The binder in this run covers a helical surface of proline dehydrogenase from Streptomyces, where acidic and basic side chains lie among aromatic and aliphatic ones.

Target sequence: MDSGLAALLGAAVGSATTLGAAIVNGRAQARSQHAQWSRQHRRDAYAGYLSALHDRDIAMDAVLDALRSGEPDLTDIDEKIRRFITLAREVHRAGEVVILEGPAALAEVAERVTHASSDLSYVMRRMAENAHAGDTARKAEDSALAAERERVLYQAVKDFRLAARSTIGKTN

Starting binder, a 64-residue minibinder: MDEIMEEKLASMSAEELEKLVEDDELADEVFKKLKKENGFGEPDEREMLKFYRAVLDFAFRKNL

The two are predicted to dock like this:
């Protein structure tokens, strides 16, 4: 076998080894980029949800302050409720992204935030309806019930924040 | 009062805010002192809850 055939066989083996290393490195680099993209996408989802919750909860506080007033202004209450509803829709959209991103344990905490939000919103709606009717018979009872449901909501949001922080810390 | 609260929380380190998240009694003391220093009366339960939510938000901003 002359030296030209040996050189060709050597070049073919060397090229296959080099190509194999390039394929492995390319696959490893693609996996790393996907993992980083996935971590950033989760951070964006969690941050968006917490920001939406903050904005909605400010609007919720404004509604409750107005409903608890001894001199309720019905036009003011209605304006605050419309803003609260708009922000609650943003929370819903952000929460759907969180549920899809997971993990499942964090999605379960987000569902508890949804349930606590719904329970409080129901009381707020009844308080608004009674304010419009000039009916104060349930005002003290509903104010106390709203305070209790505010505490439940606070705890659910705190649980979500801590669980989200733990989830992000595991990946970094 | 809300502006005073926000200035106070914005001035706190992430570590200080996390302590308030973990200990509601400490958060109570901080807020009551802040109100007293600024000439306000004792916070009621709803004001305390608003403060707890603000602590969560500022802790989130500084840590995430």
């Amino acid at each position: 076998m002359d030296s030209g055939l040996a050189a060709l066989l050597g070049a073919a083996v060397g090229s296959a080894t080099t190509l194999g290393a390039a394929i492995v490195n390319g696959r490893a680099q693609a996996r790393s980029q996907h993992a980083q993209w996935s971590r950033q996408h989760r951070r964006d989802a969690y941050a968006g949800y917490l920001s939406a919750l903050h904005d909605r909860d400010i609007a919720m506080d404004a509604v409750l302050d107005a409903l608890r007033s001894g001199e309720p202004d019905l036009t003011d209450i209605d304006e605050k409720i419309r803003r609260f509803i708009t922000l609650a829709r943003e929370v819903h959209r952000a929460g759907e992204v969180v549920i899809l991103e997971g993990p499942a344990a964090l999605a379960e905490v987000a569902e508890r935030v949804t349930h606590a939000s719904s329970d409080l919103s129901y009381v707020m709606r009844r308080m608004a309806e009674n304010a419009h009717a000039g009916d104060t018979a349930r005002k003290a009872e509903d104010s106390a019930l709203a305070a209790e449901r505010e505490r439940v909501l606070y705890q659910a949001v705190k649980d979500f924040r801590l669980a989200a922080r733990s989830t992000i810390g595991k990946t970094n | 009062m809300d502006e005073i609260m926000e200035e106070k929380l914005a001035s706190m380190s992430a570590e200080e805010l996390e302590k308030l998240v973990e200990d509601d009694e400490l958060a109570d003391e901080v807020f009551k002192k802040l109100k007293k220093e600024n000439g306000f009366g004792e916070p009621d339960e709803r004001e305390m809850l608003k403060f707890y939510r603000a602590v969560l938000d500022f802790a989130f901003r500084k840590n995430l």

All structures here are models, and whether a mutation helps or hurts binding is computed, with no experiment to confirm it. Each trial mutates the baseline, meaning the best design so far. The first baseline is the starting binder, which the model cannot place on the target with confidence.

Problem 1. K50E reverses a charge in the binder's fourth helix, and A59S adds a hydroxyl farther along it. How does the pair fare?

Solution. The predicted effect is negative. Neither design has a reliable pose, so contacts cannot explain the result, and both mutations are dropped.

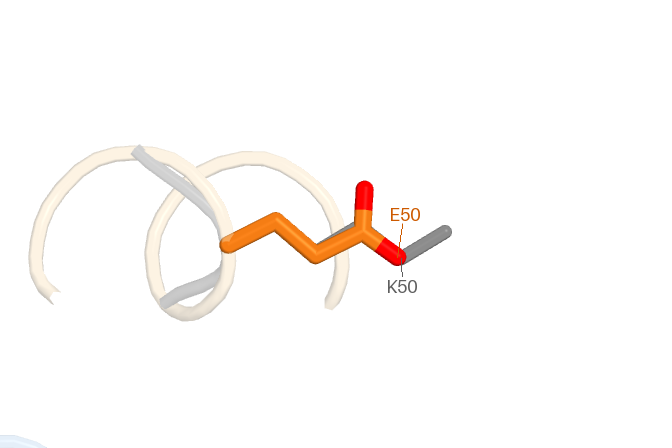
K50E, with the old binder laid onto the new pose and no target residue near enough to draw; in the close-ups, old side chains are gray, new ones orange and target residues blue. Dashes in these pictures mark polar contacts in a single prediction; the discussion ignores those that don't recur across predictions.

Problem 2. What happens when L49Y puts an aromatic ring in place of a leucine in the fourth helix?

Solution. The variant scores below the baseline. Its position on the target remains uncertain, so no particular contact can be blamed. Leu49 stays.

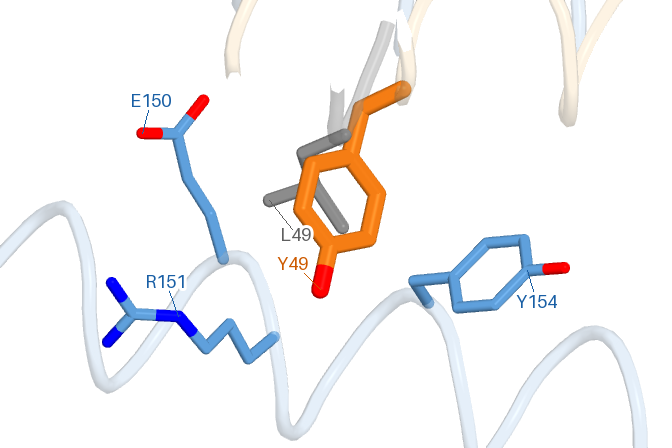
L49Y with target Glu150, Arg151 and Tyr154.

Problem 3. E18R reverses a charge in the second helix, while K50F trades a lysine for an aromatic residue in the fourth. What does the model predict?

Solution. The calculation disfavors the pair. With no dependable pose before or after, the cause is unknown, and neither mutation is kept.

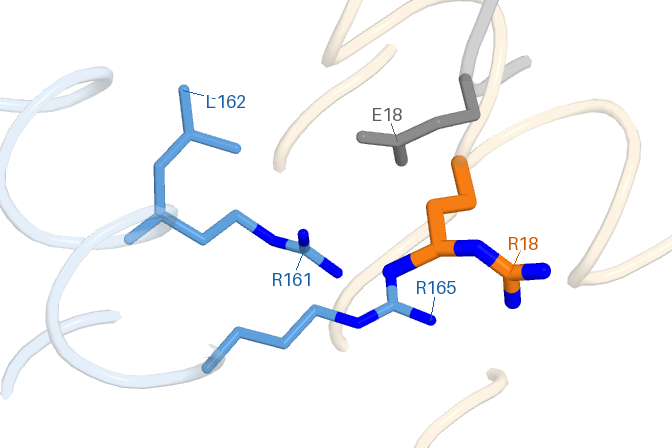
E18R with target Arg161, Leu162 and Arg165.

Problem 4. E45Q removes a negative charge from the fourth helix while preserving side-chain size. Does the prediction move?

Solution. It is essentially unchanged. The binder's Gln45 grazes target Arg151, but this faint contact brings no evident advantage, and the baseline keeps Glu45.

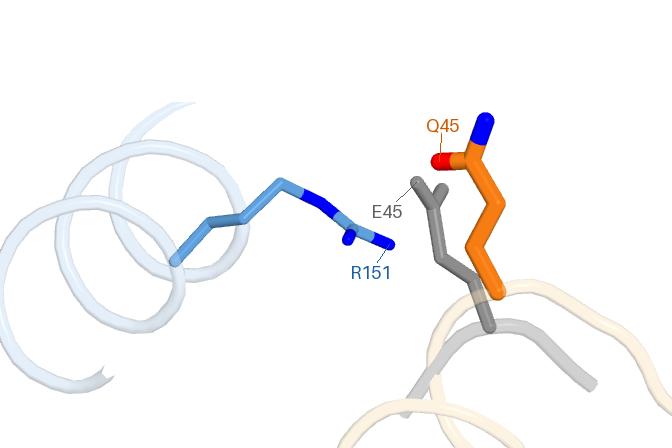
E45Q with target Arg151.

Problem 5. L49R places a long, positively charged side chain in the fourth helix. How does it compare with leucine?

Solution. By the model, this variant is less likely to bind. It too lacks a trustworthy pose, leaving the loss unexplained, and it is set aside.

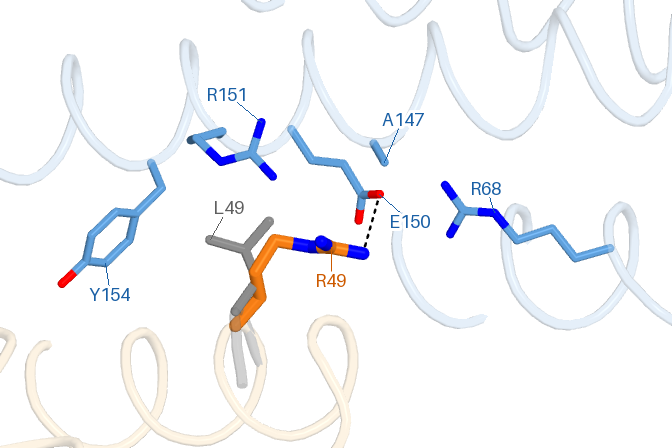
L49R with target Arg68, Ala147, Glu150, Arg151 and Tyr154.

Problem 6. In the fourth helix, L56R introduces a charge and F60L replaces a ring with a smaller aliphatic group. What is the result?

Solution. The pair scores below the baseline and is discarded. Both mutations reduce hydrophobic surface, which may matter, but there is no settled pose against which to check that idea.

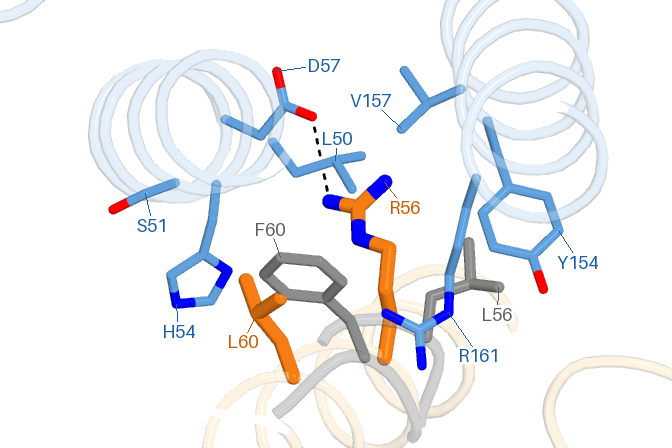
L56R and F60L with target Leu50, Ser51, His54, Asp57, Tyr154, Val157 and Arg161.

Problem 7. Y52F removes a hydroxyl from the fourth helix, and R53E reverses the charge next to it. Which way does the prediction go?

Solution. The predicted effect is negative. The binder's placement is still too uncertain for contacts to supply a reason, and the starting design remains the baseline.

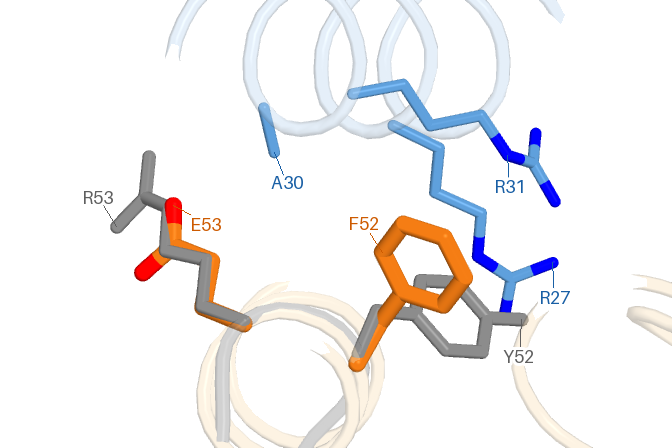
R53E and Y52F, with the old binder laid onto the new pose, beside target Arg27, Ala30 and Arg31.

Problem 8. Y52K exchanges a ring for a flexible, charged chain, and F60W enlarges another ring in the fourth helix. How do they fare together?

Solution. The calculation strongly favors them, and the binder now has a confident pose. Its Lys52 rests against target Tyr154, while its Trp60 packs against target Tyr46, Ala47 and Leu50. The broad indole of tryptophan plausibly anchors the helix on this nonpolar patch, and lysine's methylene groups can lie along an aromatic ring. The trial cannot divide the credit between them. Both mutations enter the baseline.

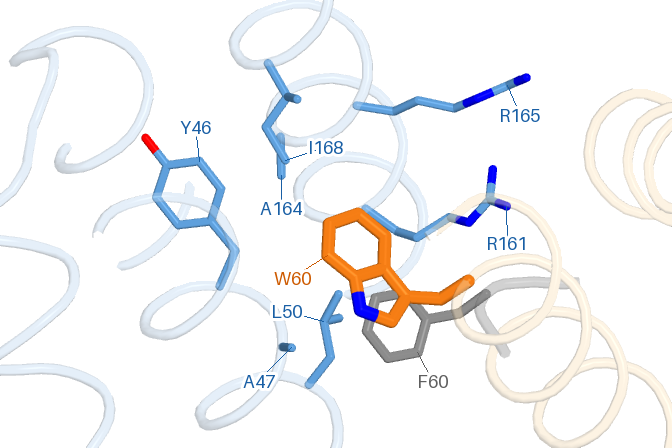
F60W with target Tyr46, Ala47, Leu50, Arg161, Ala164, Arg165 and Ile168.

Problem 9. E18L makes a second-helix position hydrophobic, and L56A shortens a side chain in the fourth helix. What follows?

Solution. The variant is less likely to bind, by the model. The binder's Glu18 forms salt bridges with target Arg161 and Arg165, whereas Leu18 only packs against Arg165. The binder's Leu56 lies against target Tyr154 and Lys158, and Ala56 gives these up for Arg161.

Elsewhere, binder Val21 loses target Leu162, and binder Ala59 loses a backbone hydrogen bond to target Arg161. New packing of binder Glu45 and Arg46 against target Arg151 and Glu150, respectively, apparently does not compensate. Shortening Leu56 may be costly, but that mutation is not isolated. Neither is kept.

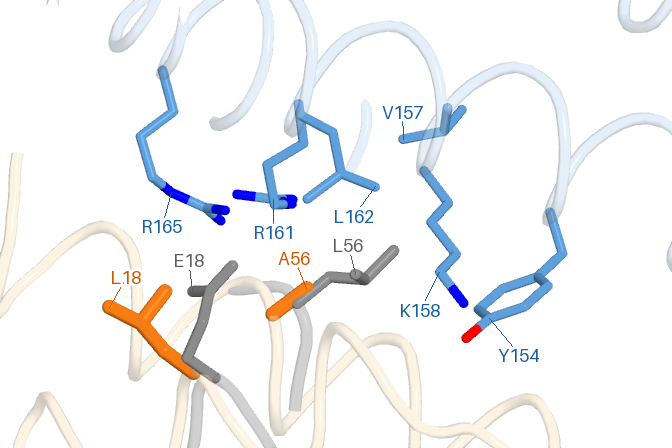
L56A and E18L with target Tyr154, Val157, Lys158, Arg161, Leu162 and Arg165.

Problem 10. K50Q and R53T replace positive residues in the fourth helix with neutral polar ones. How does the design respond?

Solution. It scores far below the baseline and can no longer be placed reliably. In the baseline, binder Arg53 packs against target Asp57 and forms a salt bridge with target Asp61, which binder Lys50 only brushes. Threonine has neither arginine's reach nor its charge, so losing this pairing is a likely cause, although K50Q may contribute. Both original residues stay.

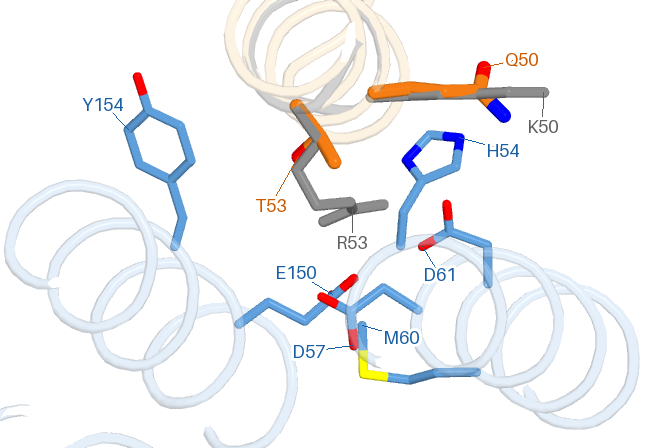
R53T and K50Q, with the variant laid onto the earlier design's pose, beside target His54, Asp57, Met60, Asp61, Glu150 and Tyr154.

Problem 11. E18K turns a negative charge in the second helix into a positive one. What is its effect?

Solution. The predicted effect is positive. The binder gives up the salt bridges from Glu18 to target Arg161 and Arg165, and its Lys18 makes no lasting contact. It also loses the packing of its Val21 against target Leu162 and the backbone hydrogen bond from its Ala59 to target Arg161.

In exchange, binder Leu56 and Trp60 both pack against target Arg161, and the Trp60 backbone hydrogen-bonds to target Arg165. One reading is that the released arginines settle against the fourth helix. Removing the glutamate does not guarantee a gain, since the pairs containing E18R and E18L both score below their baselines. E18K is carried forward.

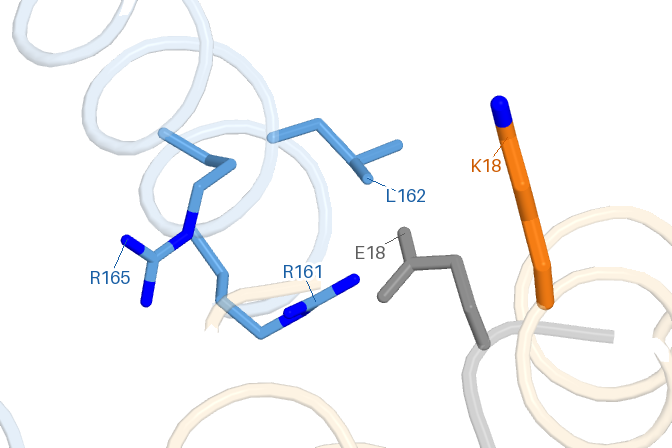
E18K with target Arg161, Leu162 and Arg165.

Problem 12. L49Y is tried on the new baseline, together with L64Q in the binder's terminal loop. How does this combination score?

Solution. It falls far below the baseline. The binder's Leu49 packs against target Glu150, Arg151 and Tyr154. Tyr49 adds a hydrogen bond to Arg151 but loses Glu150. Binder Gln64 lacks the backbone hydrogen bond that Leu64 makes to target Arg161, and binder Trp60 also loses its packing there. The added hydrogen bond seems too little to offset these losses, and both mutations are rejected.

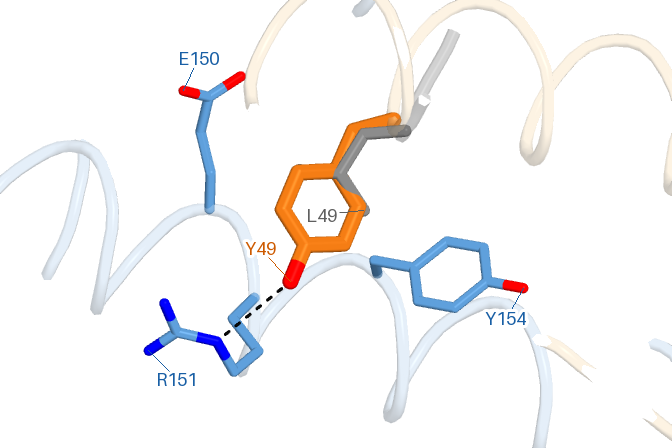
L49Y with target Glu150, Arg151 and Tyr154.

Problem 13. E45K reverses a charge in the fourth helix, and L49M substitutes an unbranched hydrophobic chain a turn away. What does the calculation say?

Solution. It strongly disfavors the pair. The salt bridge from binder Glu45 to target Arg151 gives way to a lysine close to that arginine, which should be repulsive. Binder Met49 keeps target Arg151 and Tyr154 but, like tyrosine, misses Glu150. Either change could contribute, and the baseline stands.

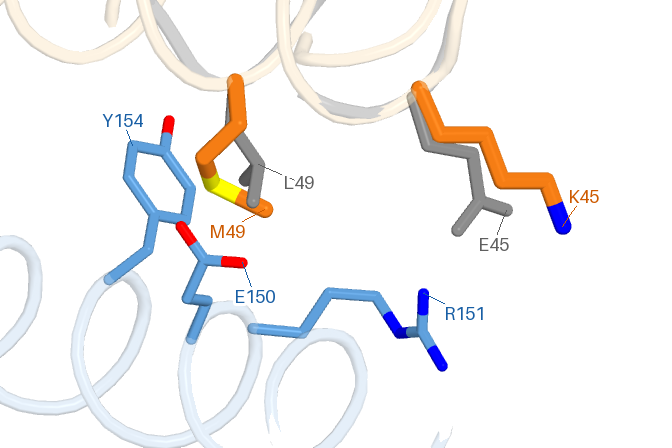
L49M and E45K with target Glu150, Arg151 and Tyr154.

Problem 14. L49V shortens a fourth-helix side chain, while L64F makes the terminal residue aromatic. Is binding predicted to change?

Solution. By the model, it becomes much less likely. Binder Val49 reaches only target Tyr154, losing Glu150 and Arg151. The backbone hydrogen bond from binder position 64 moves from target Arg161 to Arg165, and binder Asp57 gains a salt bridge to Arg161. The reduced packing at position 49 may outweigh that gain, though L64F could share the blame. Neither mutation is retained.

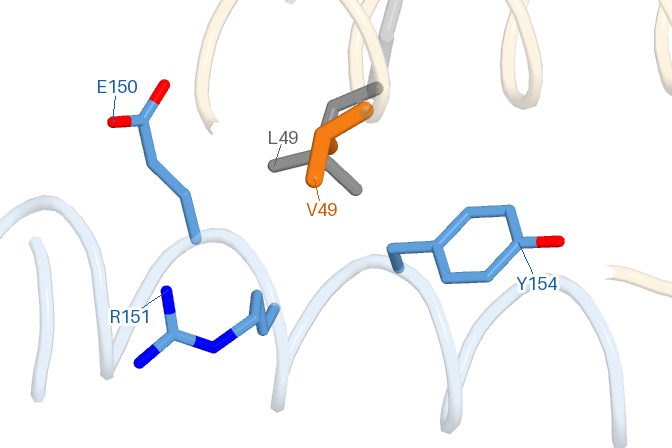
L49V with target Glu150, Arg151 and Tyr154.

Problem 15. D57I replaces an acidic residue of the binder's fourth helix with a branched hydrophobic one. How does it fare?

Solution. The predicted effect is strongly negative. Binder Asp57 has no persistent target contact in this baseline, whereas Ile57 packs against target Leu50 and Ser51 in a different pose. The hydrophobic side chain may promote a poorer arrangement, so a new contact need not be an improvement. The binder keeps Asp57.

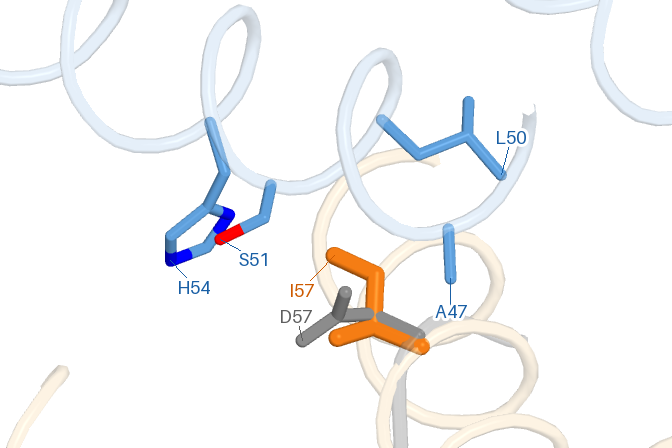
D57I, with the old binder laid onto the new pose, beside target Ala47, Leu50, Ser51 and His54.

Problem 16. D23E lengthens an acidic side chain in the loop after the second helix, and A54Y adds a ring to the fourth. What is the outcome?

Solution. The variant scores above the baseline. Neither original residue has a steady target contact, and the replacements make only glancing ones, binder Glu23 with target Lys158 and binder Tyr54 with target His54. Binder Glu22 gains a backbone hydrogen bond to target Lys158, while binder Trp60 loses its own to target Arg165. Better seating near Lys158 may account for the gain, but these small changes do not settle the matter or single out either mutation. Both join the baseline.

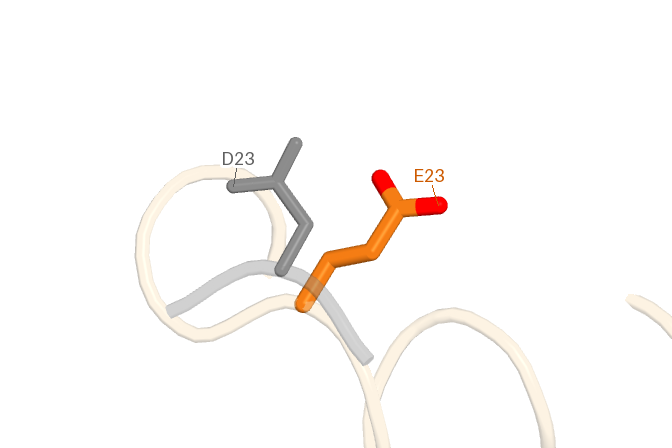
D23E, with no target residue close enough to be drawn.

Problem 17. K18E restores the original glutamate in the second helix, and D57I accompanies it in the fourth. How do they compare with the baseline?

Solution. The calculation disfavors them heavily, and the pose shifts. Binder Glu18 forms a salt bridge with target Arg89, where Lys18 has no steady partner. Binder Ile57 lies against target Glu129, whereas Asp57 in this baseline packs against target His54.

The binder's Val21, Glu22 and Asp24 lose their contacts with target Arg161, Lys158 and Tyr154, respectively. The result agrees with the earlier single mutations, which favor lysine at 18 and aspartate at 57, and the baseline keeps both of those residues.

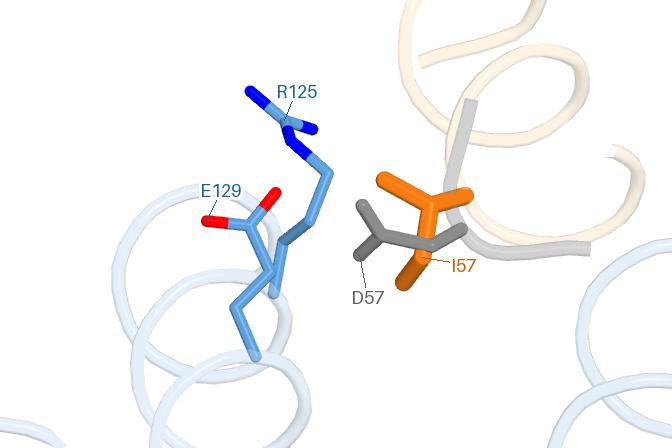
D57I, with the old binder laid onto the new pose, beside target Arg125 and Glu129.

Problem 18. E45F swaps a fourth-helix acid for an aromatic ring, and L64M alters the terminal side chain. What does the model make of them?

Solution. The design scores far below the baseline. Binder Phe45 packs against target Ala147 and Arg151 but cannot replace glutamate's salt bridge to that arginine. Binder Met64 loses the backbone hydrogen bond to target Arg161. The pose also shifts, separating binder Val21 from target Arg161 and binder Asp24 from target Tyr154. Weakening both ends of the contact surface may unseat the binder. Both mutations are dropped.

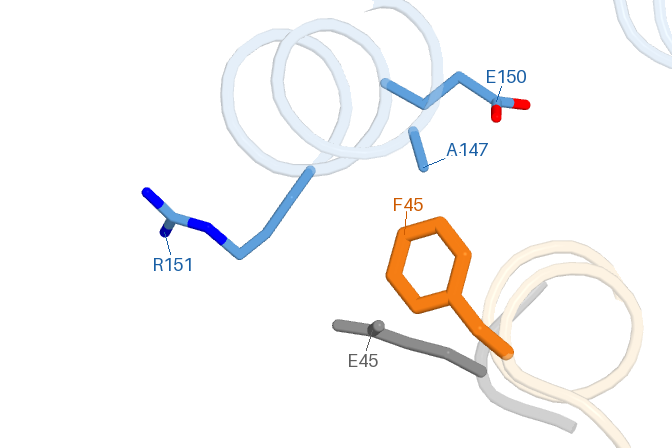
E45F with target Ala147, Glu150 and Arg151.

Problem 19. R53S puts a small polar residue in the fourth helix, and L64D puts an acidic one at the terminus. How does this pair fare?

Solution. The predicted effect is strongly negative, and no reliable pose remains. In the baseline, binder Arg53 packs against target Asp57 and Tyr154 and forms a salt bridge with target Asp61, while the binder's Leu64 backbone bonds to target Arg161. The pose also disappears in the trial containing R53T, which suggests that Arg53 helps position the binder, although each trial includes another mutation. The baseline is unchanged.

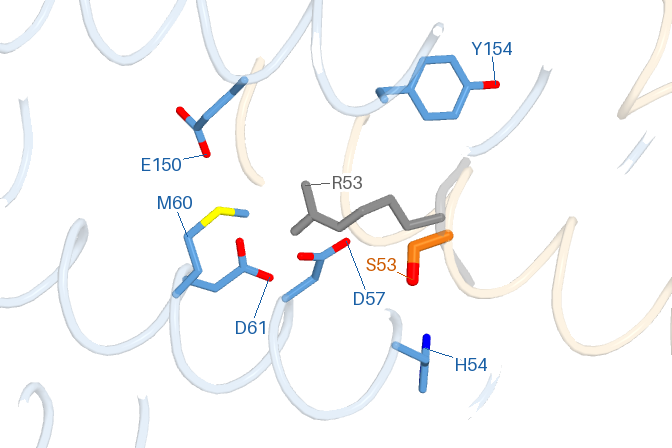
R53S, with the variant laid onto the earlier design's pose, beside target His54, Asp57, Met60, Asp61, Glu150 and Tyr154.

The best design overall is the one from trial 16, carrying E18K, D23E, Y52K, A54Y and F60W. It scores far above the starting binder, and its interface is modelled with confidence.

Final sequence: MDEIMEEKLASMSAEELKKLVEEDELADEVFKKLKKENGFGEPDEREMLKFKRYVLDFAWRKNL

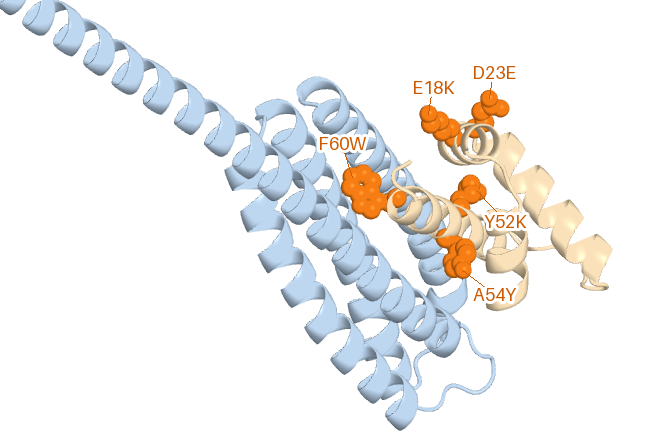
The whole final complex, with the target pale blue, the binder pale orange and side chains that differ from the start shown as orange spheres.

For this target, the predictions favor a binder whose fourth helix combines nonpolar packing with well-placed charges. A large aromatic residue suits binder position 60, where tryptophan lies among target Tyr46, Ala47, Leu50, Arg161, Ala164, Arg165 and Ile168. Binder Leu49, Lys52 and Leu56 surround target Tyr154, and leucine at 49 also reaches target Glu150 and Arg151.

The favored design offers long, positive side chains to the target's acids: binder Arg46 pairs with target Asp61, Asp65 and Glu150, despite the nearby target Arg68, binder Lys50 with Asp65, and binder Arg53 with Asp61. In return, binder Glu45 meets target Arg151, and binder Asp24 meets target Lys158 while hydrogen-bonding to Tyr154. Backbone hydrogen bonds run from binder Val21 and Glu22 to target Lys158, and from binder Leu64 to target Arg161.

On the binder, the calculations argue most directly against isoleucine at 57 and against glutamate in place of lysine at 18, even though each makes additional contacts. They also disfavor replacing Leu49 or Leu64, shortening Arg53 or Leu56, and putting a positive or aromatic residue at 45, though most of that evidence comes from paired mutations.